The surface this binder covered was made mostly of loops, with the ends of helices on one side and a strand on the other. It belonged to an HMA domain-containing protein from Bacillaceae, and the binder was a nanobody of 121 residues.

Here is the target: MMKAVLQIEPLGCAGCVKKIEDHLSQLNGVKSVNVFPQLGKVRMVFDQTKVNEERLEKTMSTLGFPVISIRN

And here is the starting nanobody: EVQLVESGGGLVQAGGSLRLSCAASGRTSSILTMGWFRQAPGKERTFVARIVVSNGYTYYADSVKGRFTISRDNAKNTVYLQMNSLKPEDTAIYYCAAVVRRSRRTASYYWGQGTQVTVSS

Folding the sequences together gives this model.
């Protein structure tokens, strides 16, 4: 299992949080998703044999929340 | 290097409308999103609206949903904010923002200088 924190811009809508949680949780290998909207952080726990940081970043970009940086 | 220039701010009566524009120039091919933030006197800058360049998805702060519309002219790298049913609490400096891809895992914000919107009662 691997942990990562994705930095994005701070969020100003509840629907934005739910959209991020729903789409990331659907990815095979993602164990948990926690969104901290005022900080613009998305805390991830995932199985690195099934999903990688590049896939997580691409998913966020497609949703419209480009990843500014990633911390492990 | 991306430069953003806002226009269209001004004084308007409550219930009125304004349309803001933001033109992007420079290395615009790496822009991922464009959007609007606002800052009222004595307050922190807060999110208003965002549009995703690649697919046109839009997002709005709850306080403006249904009243404000963001749109983009892809050919001109320009975004617009149509602000309807304006209220005195919408009074702020409105800043255009762009998120620009810097590398595979990094991006940077670029900001305009801001345009003042004042809504009188």

I'll number each chain sequentially, without an antibody numbering scheme. Every structure and every effect on binding came from computation, not experiment.

At the outset, the nanobody's R50 formed a salt bridge with target E9, its Y59 lay against target C16 and F65, and its CDR3 arginines paired with target E53, E54 and E57. A script generated each candidate by mutating the best nanobody so far, which I'll call the incumbent.

We begin with Y57I/Y109I. With these mutations in place, the binder was predicted to outbind the starting design. In CDR2, Y57 had only grazed target K19, T62 and L63, and isoleucine made no lasting contact. In CDR3, I109 kept the tyrosine's contacts with target E9 and I68, so neither ring seemed essential. The gains lay in the framework, where F37 reached target E9, F47 reached L11, and D62 hydrogen-bonded to the backbone of A14. This became the incumbent.

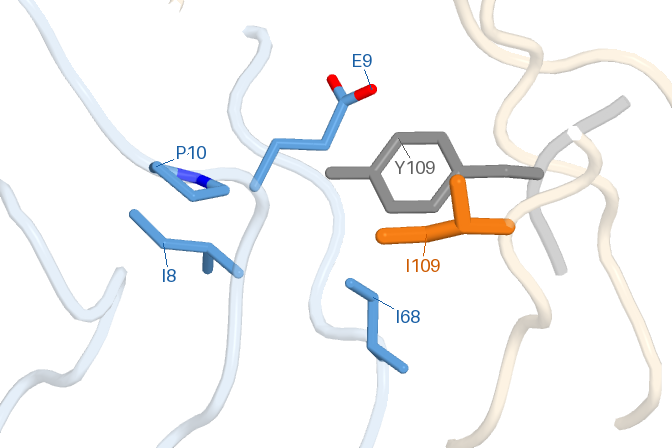
Y109I beside target E9 and I68, with the old side chain gray, the new one orange and target residues blue. In every panel, a dashed line is a polar contact in that particular model; the discussion ignores those that don't recur across predictions.

Next came V52A/V99Y, and the prediction was much stronger binding. A52 touched target G64, as valine had. In CDR3, V99 had rested on target E9 and P66, whereas the larger tyrosine spread across I8, E9, P10 and I68. The binder shifted, giving up the recent F37 and F47 contacts, while its T33 gained a hydrogen bond to target E9 and F47 met C13. I suspect the ring filled space that valine could not, though the mutations were not separated. Both were carried forward.

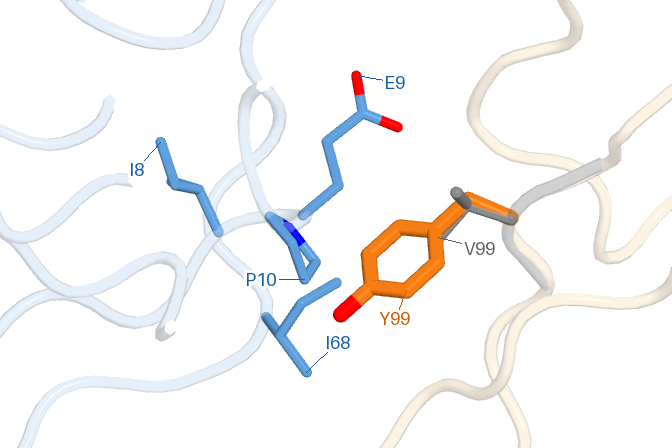
V99Y with target I8, E9, P10 and I68, the old binder laid onto the new pose.

Introduced into that binder, A52T/I57V improved the computed affinity. T52 kept the contact with target G64, hydrogen-bonded to its backbone and reached P66. Glycine leaves its backbone accessible, which plausibly suited a short hydroxyl side chain. At binder position 57, isoleucine had by now settled against target L63 and G64, and valine kept only G64. This candidate took over as incumbent.

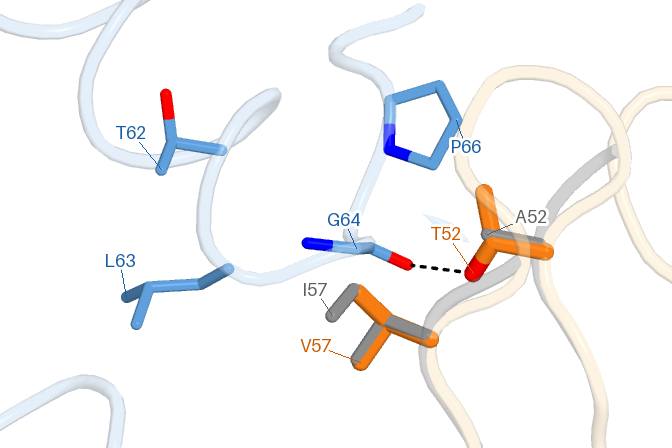
A52T and I57V near target T62, L63, G64 and P66.

With Y99A/S103T included, the binder was expected to fall far behind, and it could no longer be placed reliably on the target. S103 had made no stable contact, but Y99 had covered target I8 through P10 and hydrogen-bonded to the backbone of I8. Alanine could supply neither the reach nor the hydroxyl, making it the likelier culprit. The incumbent stayed.

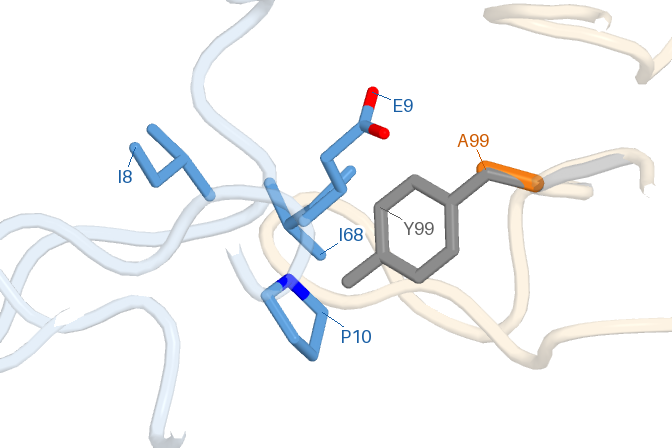
Y99A near target I8, E9, P10 and I68, laid onto the earlier design's pose.

N55H/Y59M appeared, in the model, to underperform the incumbent badly. In CDR2, N55 had hydrogen-bonded to the backbone of target S61 and T62; histidine merely leaned on S61. M59 still touched target C16 and F65, but lost the tyrosine's K19 contact and its bond to the L63 backbone. The backbone bonds from binder T52 and Y99 went too. Nonpolar contact apparently could not replace that network, and the pair was dropped.

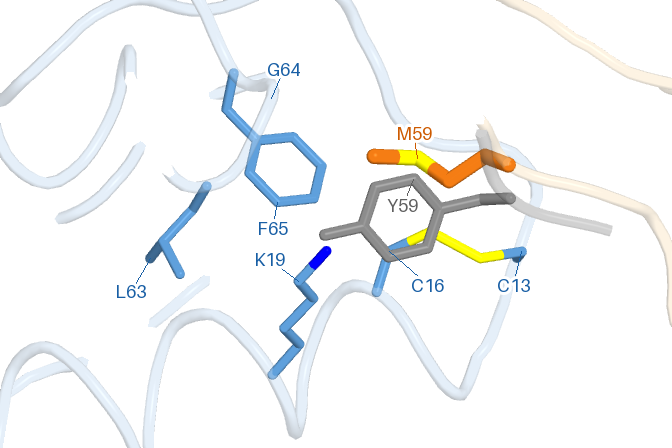
Y59M among target C16, K19, L63 and F65.

For R104H/R105V, the forecast was far weaker binding, with no dependable placement. In CDR3, R104 had only brushed target I68, while R105 lay on S69, close to the like-charged R71. Removing that repulsion might have seemed attractive, and these contacts did little to explain the loss. Both arginines stayed.

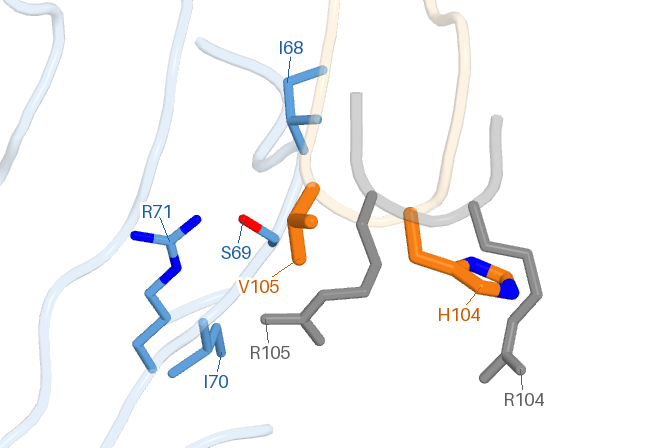
R104H and R105V by target I68 through R71, laid onto the earlier design's pose.

T33N/Y99T sharply compromised the predicted affinity and left the binding arrangement uncertain. Both original residues had touched target E9, with T33 in CDR1 hydrogen-bonding to it. Asparagine offers a different bonding geometry, and threonine is far shorter than tyrosine, so either could have loosened that hold. Neither was kept.

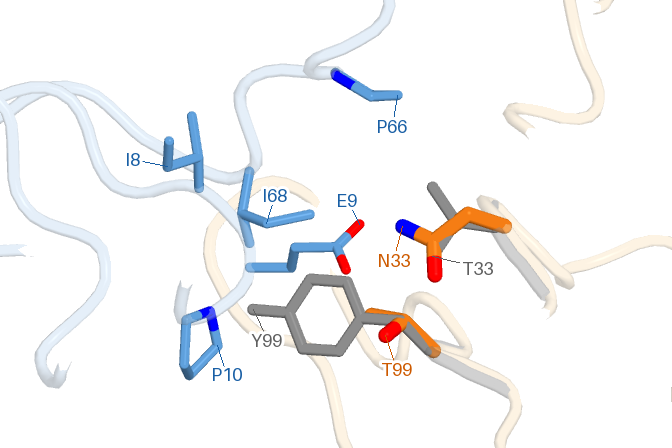
T33N and Y99T around target I8, E9 and P10, laid onto the earlier design's pose.

Carrying Y59F/R101E, the binder was expected to trail by a wide margin, and no trustworthy complex emerged. Phenylalanine lacked the hydroxyl for bonding to target L63. Binder R101, in the incumbent, touched target I68 and hydrogen-bonded to the backbone of V67 and I68. Arginine can donate to backbone carbonyls, which glutamate's side chain cannot. The incumbent held.

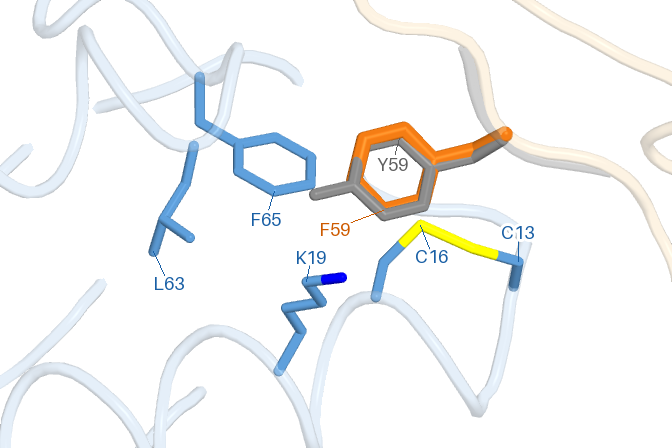
Y59F near target C16, K19, L63 and F65, laid onto the earlier design's pose.

With L32V/R105T in place, the modelled binder did far worse and found no convincing position. L32 in CDR1 had rested on target P66, and R105 on S69. Both replacements were shorter and may have fallen short of those partners. They were discarded.

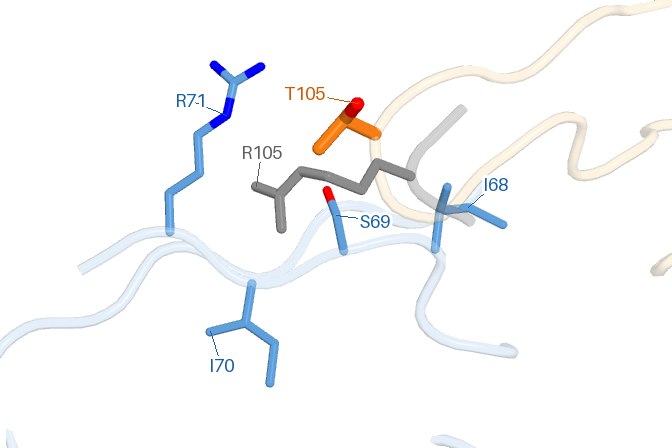
R105T beside target S69 and R71, laid onto the earlier design's pose.

The prediction for T33N/V57Y was a steep loss of binding, again without a reliable structure. Here asparagine replaced the threonine at target E9 while Y99 remained. But restoring tyrosine at binder position 57 also put bulk where valine had met target G64, so I couldn't blame T33N alone. The incumbent was unchanged.

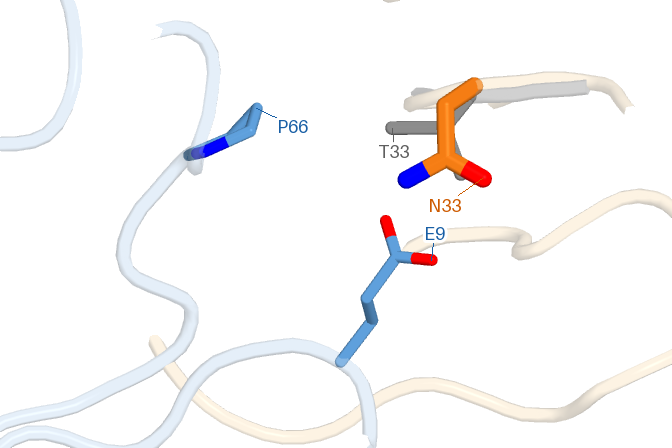
T33N near target E9 and P66, laid onto the earlier design's pose.

R101Y/R105P gave a much poorer computed affinity and an unresolved placement. These arginines had lined the target from V67 to S69. Tyrosine could hardly copy the hydrogen bonding of R101, and proline may have constrained CDR3. The candidate was set aside.

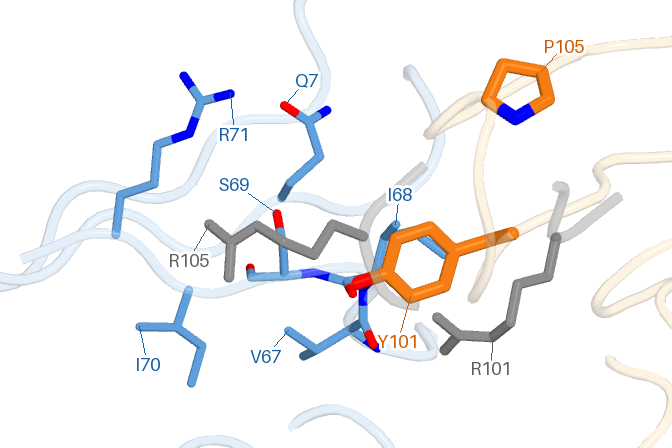
R101Y and R105P along target V67 through R71, laid onto the earlier design's pose.

With R50F/V57T included, the binder was predicted to lag far behind, its orientation in doubt. R50 in CDR2 had paired with target E9, bonded to the G64 backbone and lain against F65. Phenylalanine could imitate only the nonpolar part, which looked costlier than exchanging valine for similarly sized threonine beside target G64. Neither mutation survived.

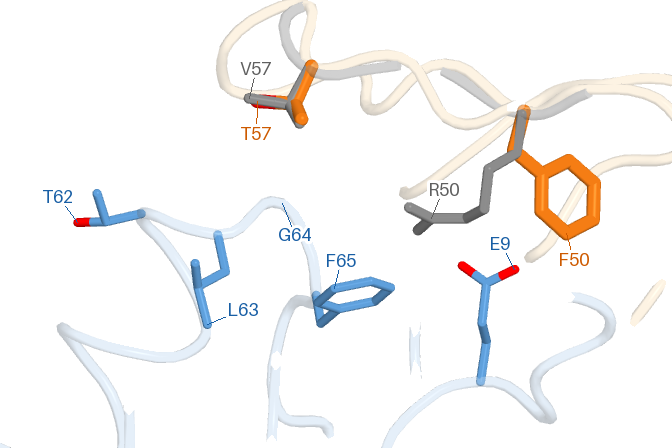
R50F and V57T near target E9, G64 and F65, laid onto the earlier design's pose.

R105G/T106E appeared to bind far less well in the calculation, which yielded no credible complex. Glycine removed the side chain resting on target S69, and glutamate added charge where T106 had skimmed I68. A disturbed CDR3 was one possible reading. We stayed with the incumbent.

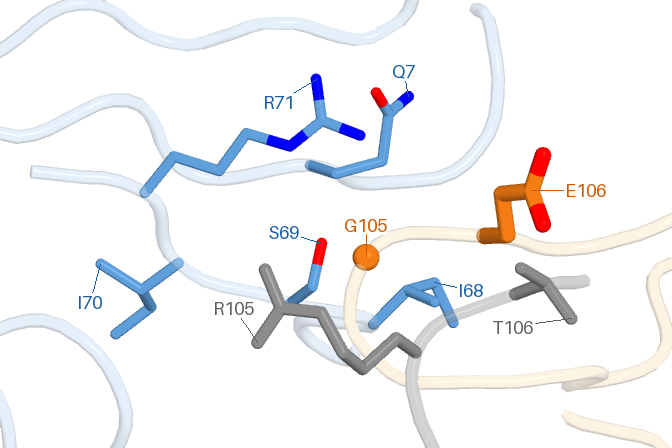
R105G and T106E by target I68, S69 and R71, laid onto the earlier design's pose.

V57Q/R104V was expected to weaken binding greatly, and its docking was uncertain. V57 had touched only target G64, and R104 had scarcely reached I68. Such light contacts did not account for so large a loss. The pair was rejected.

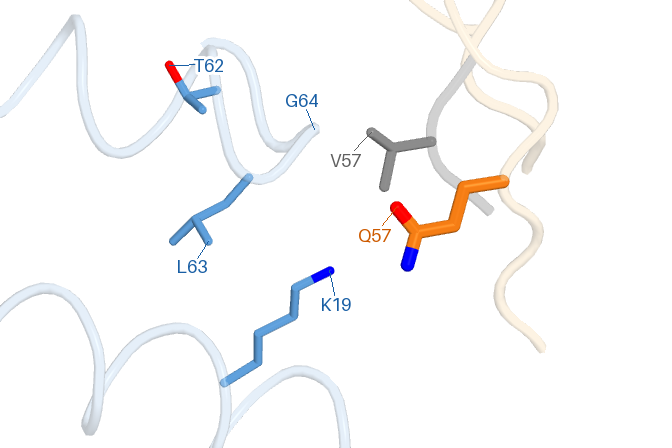
V57Q near target K19, T62, L63 and G64.

Introduced together, Y59L/Y99H cut the predicted affinity severely. L59 touched target G64 and F65 but lost the tyrosine's contacts with C16, K19 and L63. H99 touched only target P66, abandoning the I8 to P10 stretch. The binder shifted, and its T33 let go of target E9, suggesting that the tyrosines had helped set its orientation. Both tyrosines remained in the incumbent.

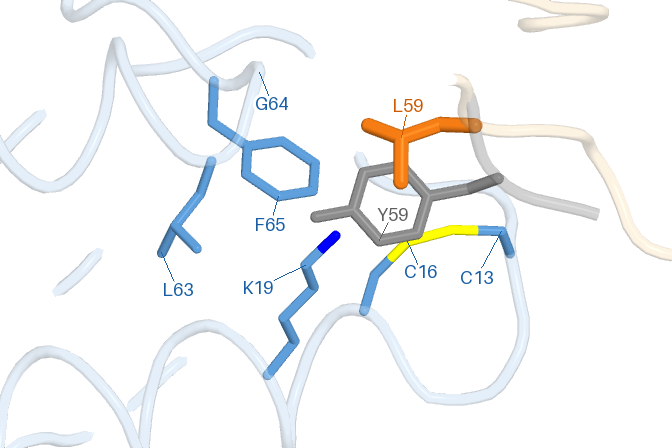
Y59L among target C16, K19, G64 and F65.

With L32I/N55R, the binder was expected to fall well short, and the model could not place it with confidence. Isoleucine changed the branching of the side chain on target P66. Arginine was probably too long to reproduce the bonds from N55 to the backbone of target S61 and T62. Neither went forward.

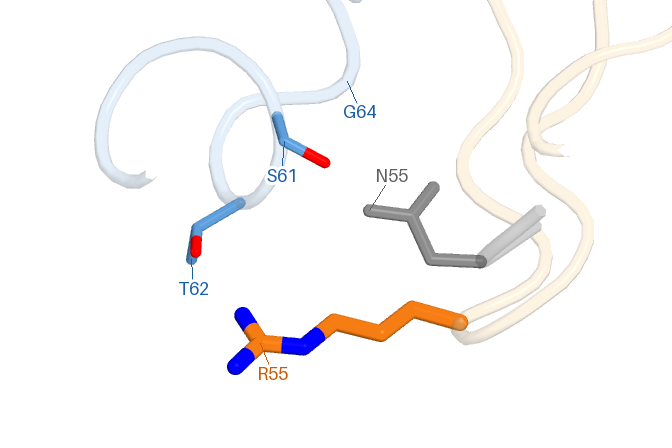
N55R beside target S61, T62 and G64.

Y99P/R104K also underperformed heavily in the prediction. Where R104 had grazed target I68, K104 gained a salt bridge with E53 and a backbone-to-backbone bond with I70. But P99 kept only target E9 and I68, losing I8 and P10, and binder R105 left target S69. The new salt bridge evidently did not compensate, and the incumbent stood.

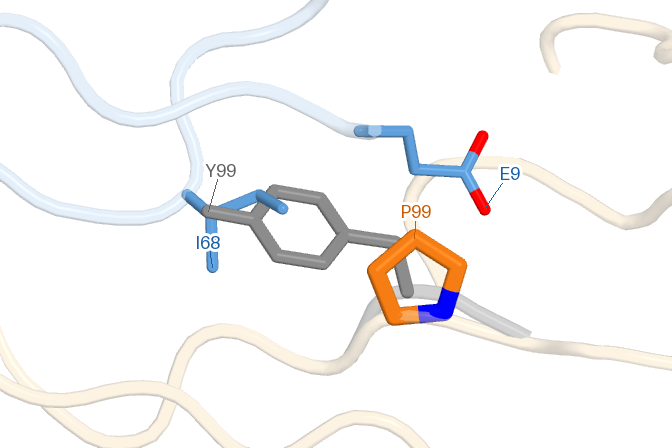
Y99P with target E9 and I68, the old binder laid onto the new pose.

For Y59I/Y99S, the expectation was much weaker binding, with no well-defined complex. The tyrosines had reached the backbones of target L63 and I8, respectively. Isoleucine had no hydroxyl, and serine's presumably sat too close to its own backbone to substitute. This candidate was dropped.

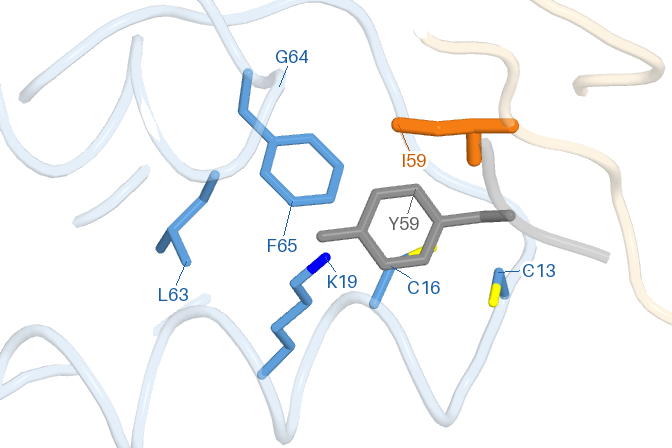
Y59I near target C16, K19, L63 and F65.

Y59F/T106S greatly reduced the modelled affinity. S106 skimmed target I68 just as threonine had. F59 kept the ring against target C16 and F65 and added G64, but lost K19 and the hydrogen bond to L63. That pointed toward the tyrosine hydroxyl, although I couldn't exclude an effect of serine. The incumbent stayed.

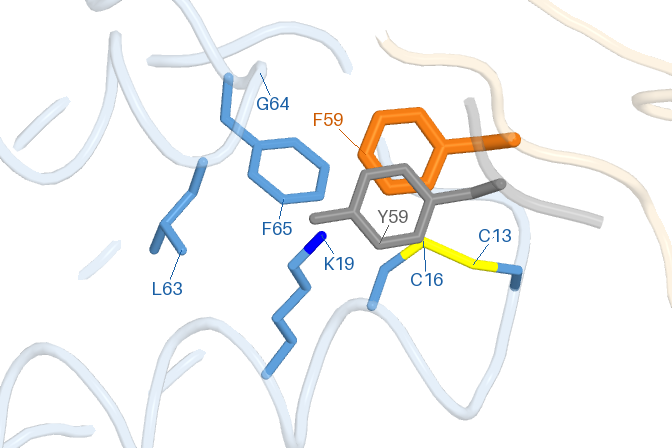
Y59F among target C16, K19, L63, G64 and F65.

So the best design overall was the third candidate, carrying V52T/Y57V/V99Y/Y109I relative to the start. It was predicted to bind far better than the original, with a confidently modelled interface.

Here is its sequence: EVQLVESGGGLVQAGGSLRLSCAASGRTSSILTMGWFRQAPGKERTFVARITVSNGVTYYADSVKGRFTISRDNAKNTVYLQMNSLKPEDTAIYYCAAYVRRSRRTASIYWGQGTQVTVSS

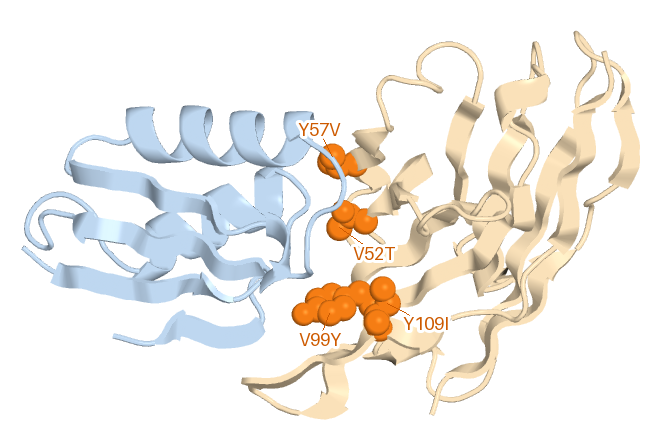
The final complex, with the target pale blue, the binder pale orange and side chains that differ from the start as orange spheres.

What did this target want? Mutations always came in pairs, so these lessons are inferences. The predictions favored nonpolar contact combined with hydrogen bonds to exposed backbone. That meant tyrosine at binder position 99, spanning target I8 to P10, and tyrosine at 59, lying on C16 and F65 while bonding to L63. Target E9 was best served by the positive charge of binder R50 and the hydroxyl of T33.

Along the target's S61 to P66 stretch, the predictions favored compact polar side chains at binder 52 and 55, a small valine at 57 and leucine at 32. Along its V67 to S69 stretch, they favored keeping the long binder arginines at 101 and 105, despite the nearby target R71. What they argued against was shrinking either tyrosine, removing its hydroxyl, or trading a backbone hydrogen bond for nonpolar contact alone.